Client: A glycine in one loop of my target touches both chains of my antibody Fv. The target is endoribonuclease YbeY from a Bacillota bacterium.

Target: MQLQLFYEQEFEGAGDLAFLVNQTAQAVEEAFSTSFPKECYNVIVASEGLVRQLNRDFRHNDSVTDVLSFPLGAGDEITGEIYICWRRVESQAQEYGHSRQREFCFLLVHGILHLLGYDHGEEPNPEMRAMEEKILARLNLGRV

Starting Fv: VH: QVQLVQSGAEVKKPGSSVKVSCKASGGTIRIYYYSWVRQAPGQGLEWMGSIKPLLGKINYAQKFQGRVTITADESTSTAYMELSSLRSEDTAVYYCARHDESALGHWGQGTLVTVSS VL: DIQMTQSPSSVSASVGDRVTITCRASQGVRNFLNWYQQKPGKAPKLLIYANDKLQSGVPSRFSGSGSGTDFTLTISSLQPEDFATYYCQQSYKWVTFGQGTKVEIK

Computed backbone of the complex, before any changes:
């Protein structure tokens, strides 16, 4: 599994997330016992405005959200894109009482699992939730 | 809803260049992939290349590498395709299209470029 | 380059007929396979994306199926407005279109 990190703009307090992105890819591979050699995703750290626009354009929901993932085939061997709203990482980490790094990795795992075919029903998908917890445990990102 | 409006038809001589514009209304072009696709008279569709300005990535079809330049101006929400060293076989309708996820969901009206001596 | 080969190159059919167009990729393209309709003098219109997903506003008589290298567009009951040329297109590695299939009404 190959993840490529991009930033829409500079985000105060984000720092360099590349290590966390790579560690998350490894944790996913370990949890599934496969390298996913054909999965290549762009990961974009994004503003509220960008995620709101994408949510409106592709989900018909004119609101800010925390993570969006899209299957992608634009001819550059990238097979998906994941947009993570940095403001929502900040606010949700504070609300849930854990690090911004843990919240970022949670949203990234959530986006990856959607691209791997886990569905978001009207109710939380228990299989997806169990896999999210398994992957996060491998990252050793505890509450601080 | 995005609408893609292209520049008007052009008549060019062999060996010259053409630059076709594609203005996106209703949003920024920065966050989307835009492709250029051409169609010669009576022929099929041929992809020329794509751009996603946010990522700083431009992909060119091998056939057009070295002759095609794809750019974008985010301040005017306009994509451009420039084809140099024109030949008679470059006579075609040139389309811009925006990717909706994996597919070309929105197309411009097309720009006829005629190359004749 | 991934070569896309459509069959047939043309088909003549009556209103109400079931029409099937096939598309073969020279190598696997996953589900990054799309179908377009083009009428004379018009830009192509997206019908099916990601192999089998119907674009918004496209009639349900259109469907896509297949996997890997072999794909099919089906029109379950041909209508007069379906007279057009149809293209398959892959977007896994570069972008390649099939040569097109012209559907003519008898």
């Amino acid at each position: 599994m190959q993840l490529q990190l991009f930033y829409e703009q500079e985000f105060e307090g984000a720092g360099d997330l590349a290590f966390l992105v790579n560690q998350t890819a490894q944790a996913v591979e370990e949890a599934f016992s496969t390298s996913f050699p054909k999965e290549c995703y762009n990961v974009i750290v994004a503003s509220e405005g960008l995620v709101r626009q994408l949510n409106r354009d592709f989900r018909h929901n004119d609101s800010v959200t925390d993570v969006l993932s899209f299957p992608l085939g634009a001819g550059d061997e990238i097979t998906g894109e994941i947009y993570i709203c940095w403001r929502r990482v900040e606010s949700q980490a504070q609300e849930y009482g854990h690090s911004r790094q843990r919240e970022f990795c949670f949203l990234l795992v959530h986006g990856i699992l959607h691209l791997l075919g886990y569905d978001h029903g009207e109710e939380p998908n228990p299989e997806m939730r169990a896999m999210e917890e398994k992957i996060l445990a491998r990252l050793n990102l505890g509450r601080v | 809803q995005v609408q893609l409006v292209q520049s008007g038809a052009e008549v060019k001589k062999p060996g010259s260049s053409v630059k076709v514009s594609c203005k996106a209304s209703g949003g920024t072009i920065r966050i989307y992939y835009y492709s250029w696709v051409r169609q010669a008279p009576g022929q099929g569709l041929e992809w020329m290349g794509s751009i996603k300005p946010l990522l700083g990535k431009i992909n060119y079809a091998q056939k057009f590498q070295g002759r095609v330049t794809i750019t974008a101006d985010e301040s005017t929400s306009t994509a451009y395709m420039e084809l140099s060293s024109l030949r008679s076989e470059d006579t075609a309708v040139y389309y811009c299209a925006r990717h909706d996820e994996s597919a070309l969901g929105h197309w411009g009206q097309g720009t006829l470029v005629t190359v004749s001596s | 380059d991934i070569q896309m080969t459509q069959s047939p190159s043309s088909v003549s059919a009556s209103v109400g007929d079931r029409v099937t167009i096939t598309c073969r990729a020279s190598q696997g393209v996953r589900n990054f396979l799309n179908w377009y309709q083009q009428k004379p003098g018009k830009a192509p219109k997206l019908l099916i994306y990601a192999n089998d997903k119907l674009q918004s506003g496209v009639p349900s008589r259109f469907s896509g199926s297949g996997s890997g290298t072999d794909f099919t567009l089906t029109i379950s009951s041909l209508q007069p407005e379906d007279f057009a040329t149809y293209y398959c297109q892959q977007s896994y590695k570069w972008v390649t279109f099939g040569q097109g299939t012209k559907v003519e009404i008898k």

Consultant: That is G73, in the L72–T79 loop. Every structure and binding outcome here is computed, with nothing measured. Numbering runs sequentially along each chain; antibody residues carry VH or VL, and the rest are the target's.

Client: Round one pairs VH Y34L with VH L55I. VH Y34 has no steady contact, and VH L55 rests on F6. Is predicted binding up, down or flat?

Consultant: Up, making this the reference. VH I55 still meets F6, and VH L34 makes no steady contact, so the contacts don't explain the gain.

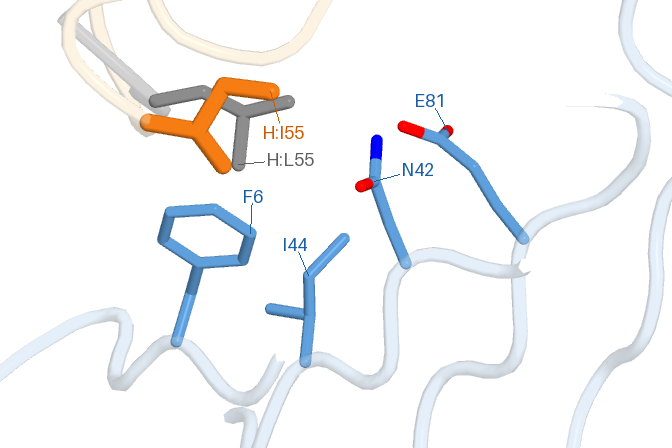
VH L55I near F6 and I44, with the old side chain gray, the new one orange and target residues blue. These views use one predicted model apiece and draw its polar contacts as dashes; a bond that most other predictions lack is treated as absent in the text.

Client: VH S102 lies against L72, and VL S91 hydrogen-bonds to G73's backbone. Do VH S102V and VL S91H cost us predicted binding?

Consultant: Yes, a great deal. The valine meets P71 instead, the histidine keeps the G73 bond, and VH Y33 leaves D76. Either larger side chain may crowd the loop.

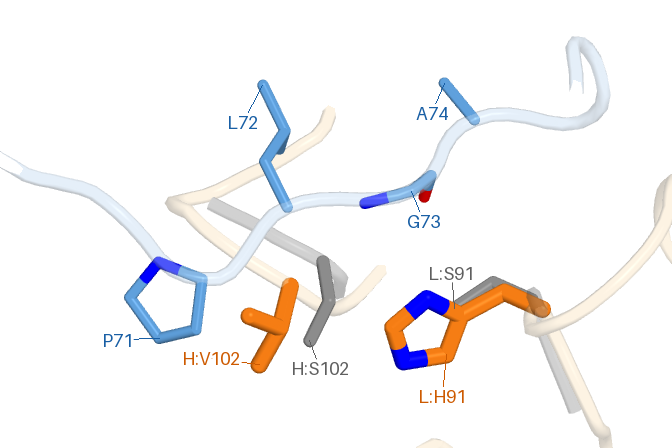
VH S102V and VL S91H beside P71 through A74.

Client: VL K93 forms a salt bridge with E77. Would VL K93G be expected to beat the reference?

Consultant: Probably not; it falls short. Glycine only grazes D76, and VL S91 loses its G73 bond. Apparently too little replaces the charge pair.

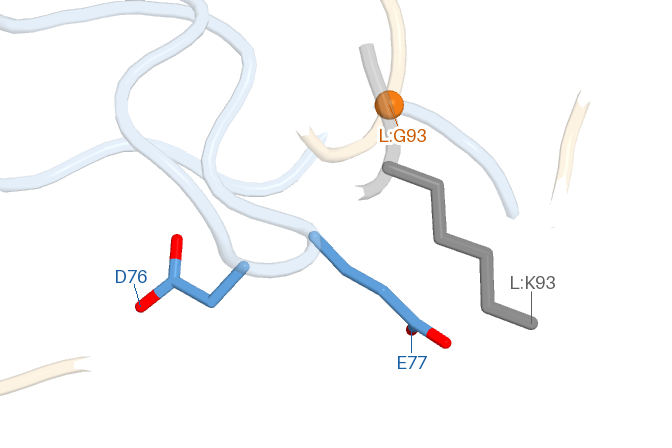
VL K93G near D76 and E77.

Client: VL S91 bonds to G73, and VL W94 to G75, backbone to backbone. With VL S91G and VL W94T, does the modelled hold change?

Consultant: Yes, it improves, and both mutations join the reference. VL G91 bonds to G73 through its backbone, VL T94 brushes G75 and E77, and VL K93 gains backbone bonds to D76 and E77. Less bulk may let the loops approach, though neither mutation is isolated.

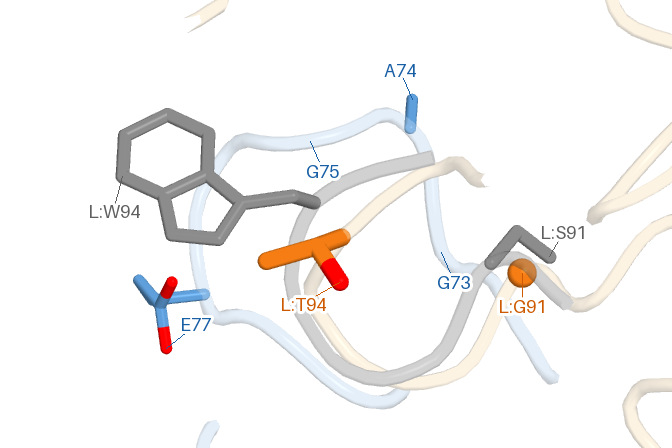
VL S91G and VL W94T alongside G73, A74, G75 and E77.

Client: VH Y32 hydrogen-bonds to Q53 and D57 and contacts L54 and F58; VL Y92 leans on T79. Do VH Y32N and VL Y92W lose predicted affinity?

Consultant: Yes, heavily. The tryptophan adds K38, but the asparagine only skims F58. It is probably too short to replace tyrosine's ring and hydroxyl along that helix.

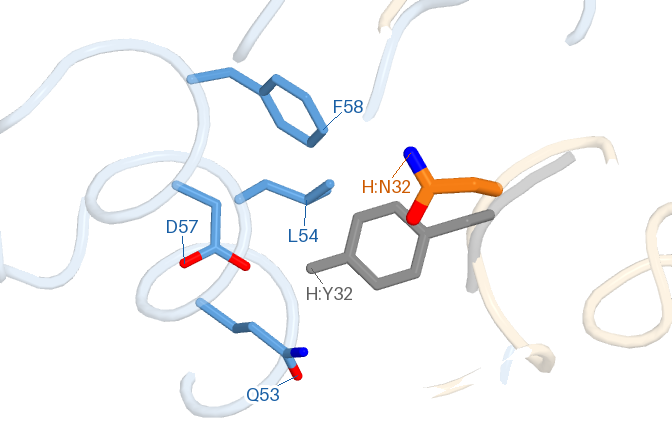
VH Y32N facing Q53, L54, D57 and F58.

Client: VH R30 bonds to E8's backbone, and VL G91 to G73's. Up, down or flat for VH R30I with VL G91K?

Consultant: Down, by prediction. The isoleucine has no steady contact. The lysine keeps a G73 bond, but VL K93's backbone bonds to D76 and E77 vanish, perhaps from crowding. Either mutation could be responsible.

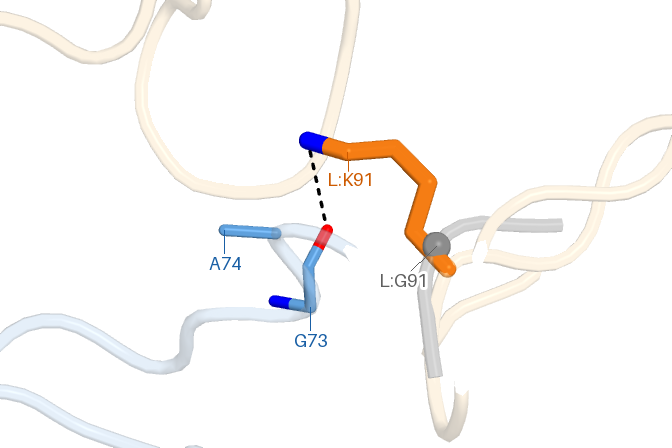
VL G91K beside G73 and A74.

Client: Does VL Y92W alone, replacing the tyrosine on T79, cost any computed binding?

Consultant: No, binding holds, and the reference stays. Tryptophan covers K38 and T79 without evident benefit. That points to VH Y32N as the source of round five's loss.

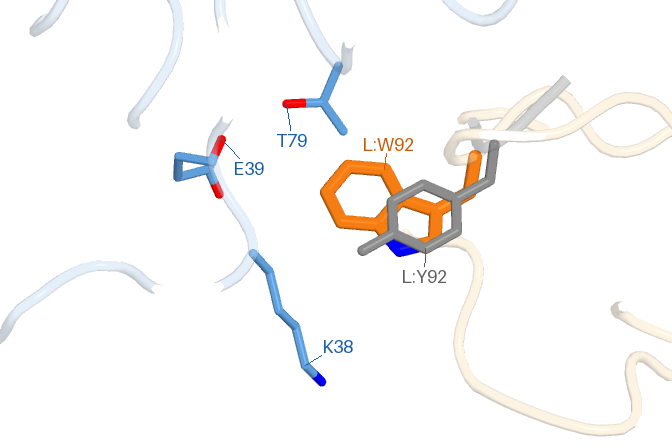
VL Y92W near K38, E39 and T79.

Client: VL K93 now touches E77 and T79, with backbone bonds to G75, D76 and E77. Would VL K93G be expected to beat this reference?

Consultant: Most likely, yes, and it carries forward. Glycine keeps those bonds and adds one to L72's backbone. VH W47 and VH S50 reach A74, and VH K57 bonds to N42. Unlike in round three, VL G91 and VL T94 are present, which probably lets the loop nestle closer once the lysine goes.

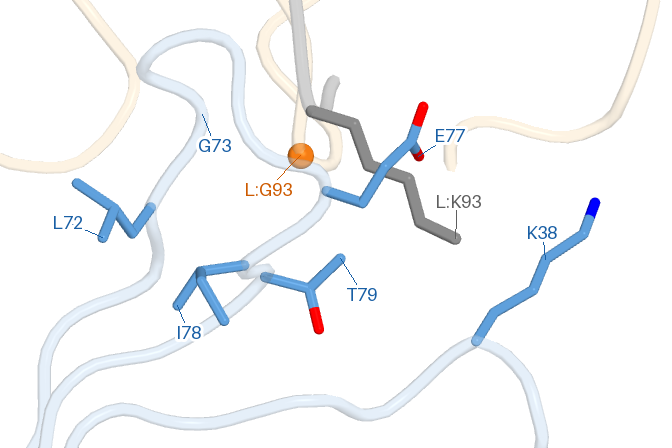
VL K93G with L72, G73, E77 and T79.

Client: VL G28 has no steady contact, while VL Y92 now touches K38 and T79 and hydrogen-bonds to E39. Do VL G28P and VL Y92L change the modelled hold?

Consultant: Yes, it weakens. Proline just reaches K38, leucine keeps only T79, and VH W47 and VH S50 leave A74. Losing the tyrosine may matter, but proline could also distort its own loop.

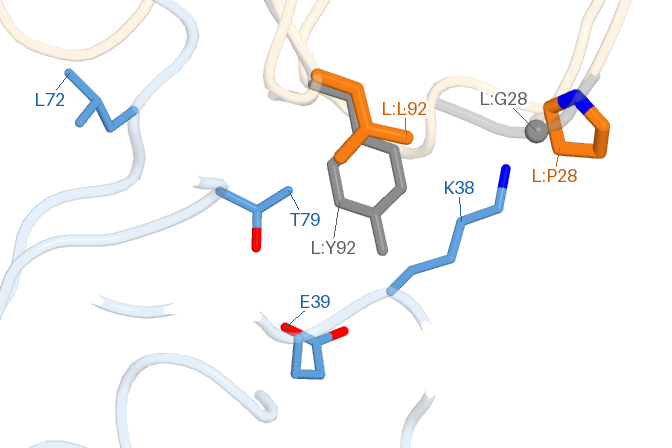
VL Y92L and VL G28P near K38, E39 and T79.

Client: VH K57 bonds to Q4 and N42, touches F6 and pairs with D76. Does VH K57I lose predicted affinity when combined with VL Y92F, at the tyrosine bonded to E39?

Consultant: Yes, affinity drops. The isoleucine is left with glancing contacts, and the phenylalanine retains K38 and T79 but not E39. Both remove polar groups, which likely explains the loss.

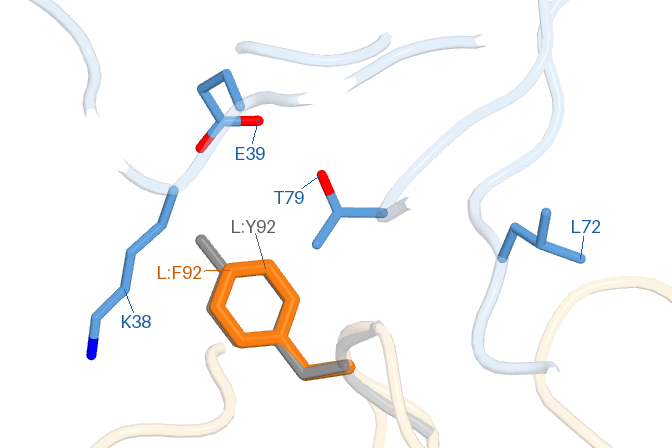
VL Y92F near K38, E39 and T79.

Client: VH L54 sits against E8 and L50. Up, down or flat for VH L54M plus VL Y92H, again replacing the tyrosine on K38, E39 and T79?

Consultant: Predicted down. Methionine trades E8 for I44, histidine keeps only T79, and VH W47 and VH S50 slip off A74. Histidine may lack the reach, though the methionine could contribute.

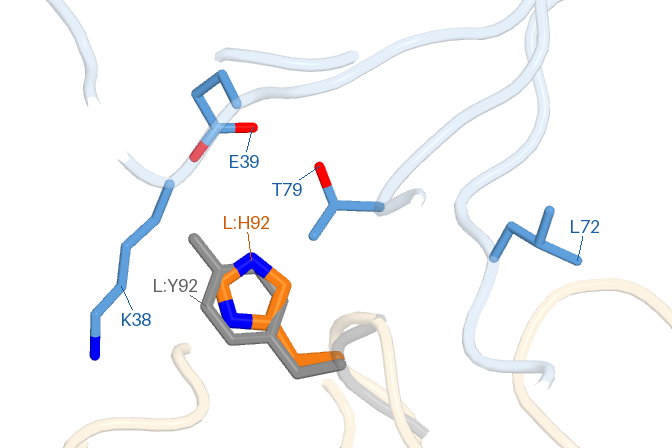
VL Y92H near K38, E39 and T79.

Client: VH I55 covers F6 and I44; VH N59 bonds to A74's backbone and touches G75 and D76. Do VH I55K and VH N59V cost computed binding?

Consultant: Yes, severely. Lysine keeps F6 and bonds to Y7's backbone but abandons I44, while valine cannot make the A74 bond. A charge on a hydrophobic patch and a missing hydrogen bond are both plausible causes.

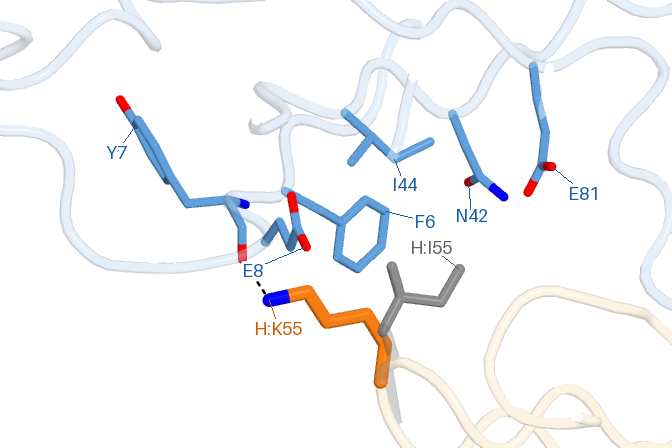
VH I55K with F6, Y7 and I44.

Client: VL G93 makes backbone bonds with L72, G75, D76 and E77. Would VL G93W be expected to beat the reference?

Consultant: No, it falls far short. Tryptophan lies against E77, those backbone bonds disappear, and VH W47 and VH S50 lose A74. Its bulk probably wedges the loops apart.

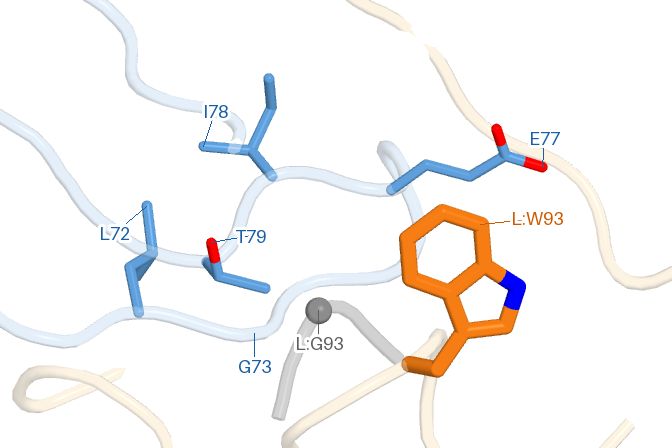
VL G93W beside L72, G73, E77 and T79.

Client: VH K52 pairs with E81 and bonds to Y83. VH S102 touches P71 and L72, with a backbone bond to P71. Do VH K52S and VH S102F alter the modelled hold?

Consultant: Yes, it weakens sharply. The serine makes no steady contact, and the phenylalanine touches P71 without the bond. VH Y33 picks up E81, apparently too little to offset a lost salt bridge, added bulk, or both.

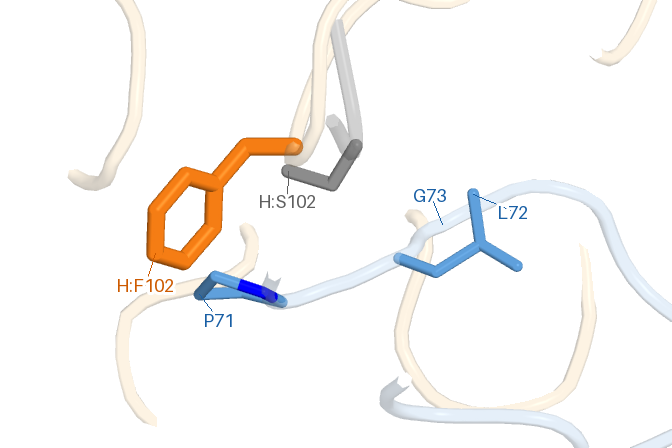
VH S102F beside P71, L72 and G73.

Client: VH E101 forms a salt bridge with R59 and contacts F70 and P71. Does VH E101W lose predicted affinity?

Consultant: No, affinity is preserved, and the reference stands. Tryptophan gives up R59 but settles against L54, F58, F70 and Y83. Hydrophobic burial seems to balance the lost charge pair.

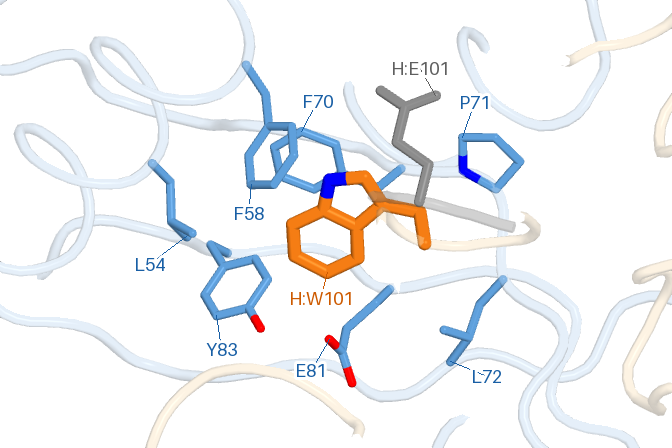
VH E101W among L54, F58, F70 and Y83.

Client: Which design comes out best?

Consultant: Round eight's, carrying VH Y34L and L55I with VL S91G, K93G and W94T. It has a confidently modelled interface and is predicted to bind far better than the start.

Final Fv: VH: QVQLVQSGAEVKKPGSSVKVSCKASGGTIRIYYLSWVRQAPGQGLEWMGSIKPLIGKINYAQKFQGRVTITADESTSTAYMELSSLRSEDTAVYYCARHDESALGHWGQGTLVTVSS VL: DIQMTQSPSSVSASVGDRVTITCRASQGVRNFLNWYQQKPGKAPKLLIYANDKLQSGVPSRFSGSGSGTDFTLTISSLQPEDFATYYCQQGYGTVTFGQGTKVEIK

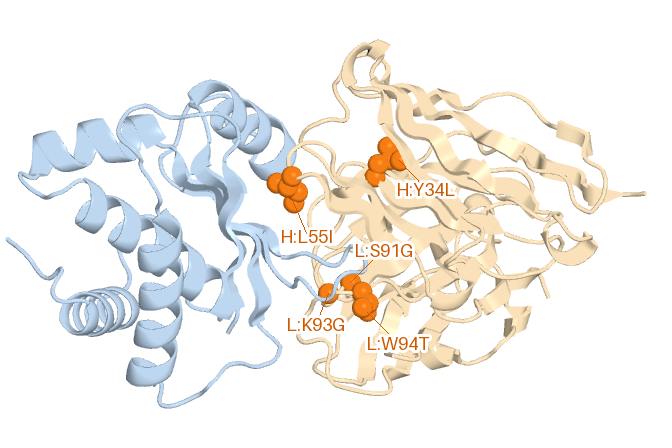
The final complex, with the target pale blue, the binder pale orange and side chains that differ from the start as orange spheres.

Client: What does this target want from a binder?

Consultant: The predictions favor close backbone pairing with the L72–E77 stretch, using glycine at VL 93 once VL G91 and VL T94 are in place. They also favor VH Y32 against the helix bearing D57 and F58. VH 101 accepts either glutamate for R59 or tryptophan for the neighbouring hydrophobic residues.

Paired mutations give weaker support for a hydrophobic VH 55 over F6 and I44, a small VH 102, and a large aromatic at VL 92. The same goes for keeping the polar partners: VH R30 for E8, VH K52 for E81, VH K57 for D76 and VH N59 for A74. Avoid stripping those groups or putting bulk where the two backbones meet.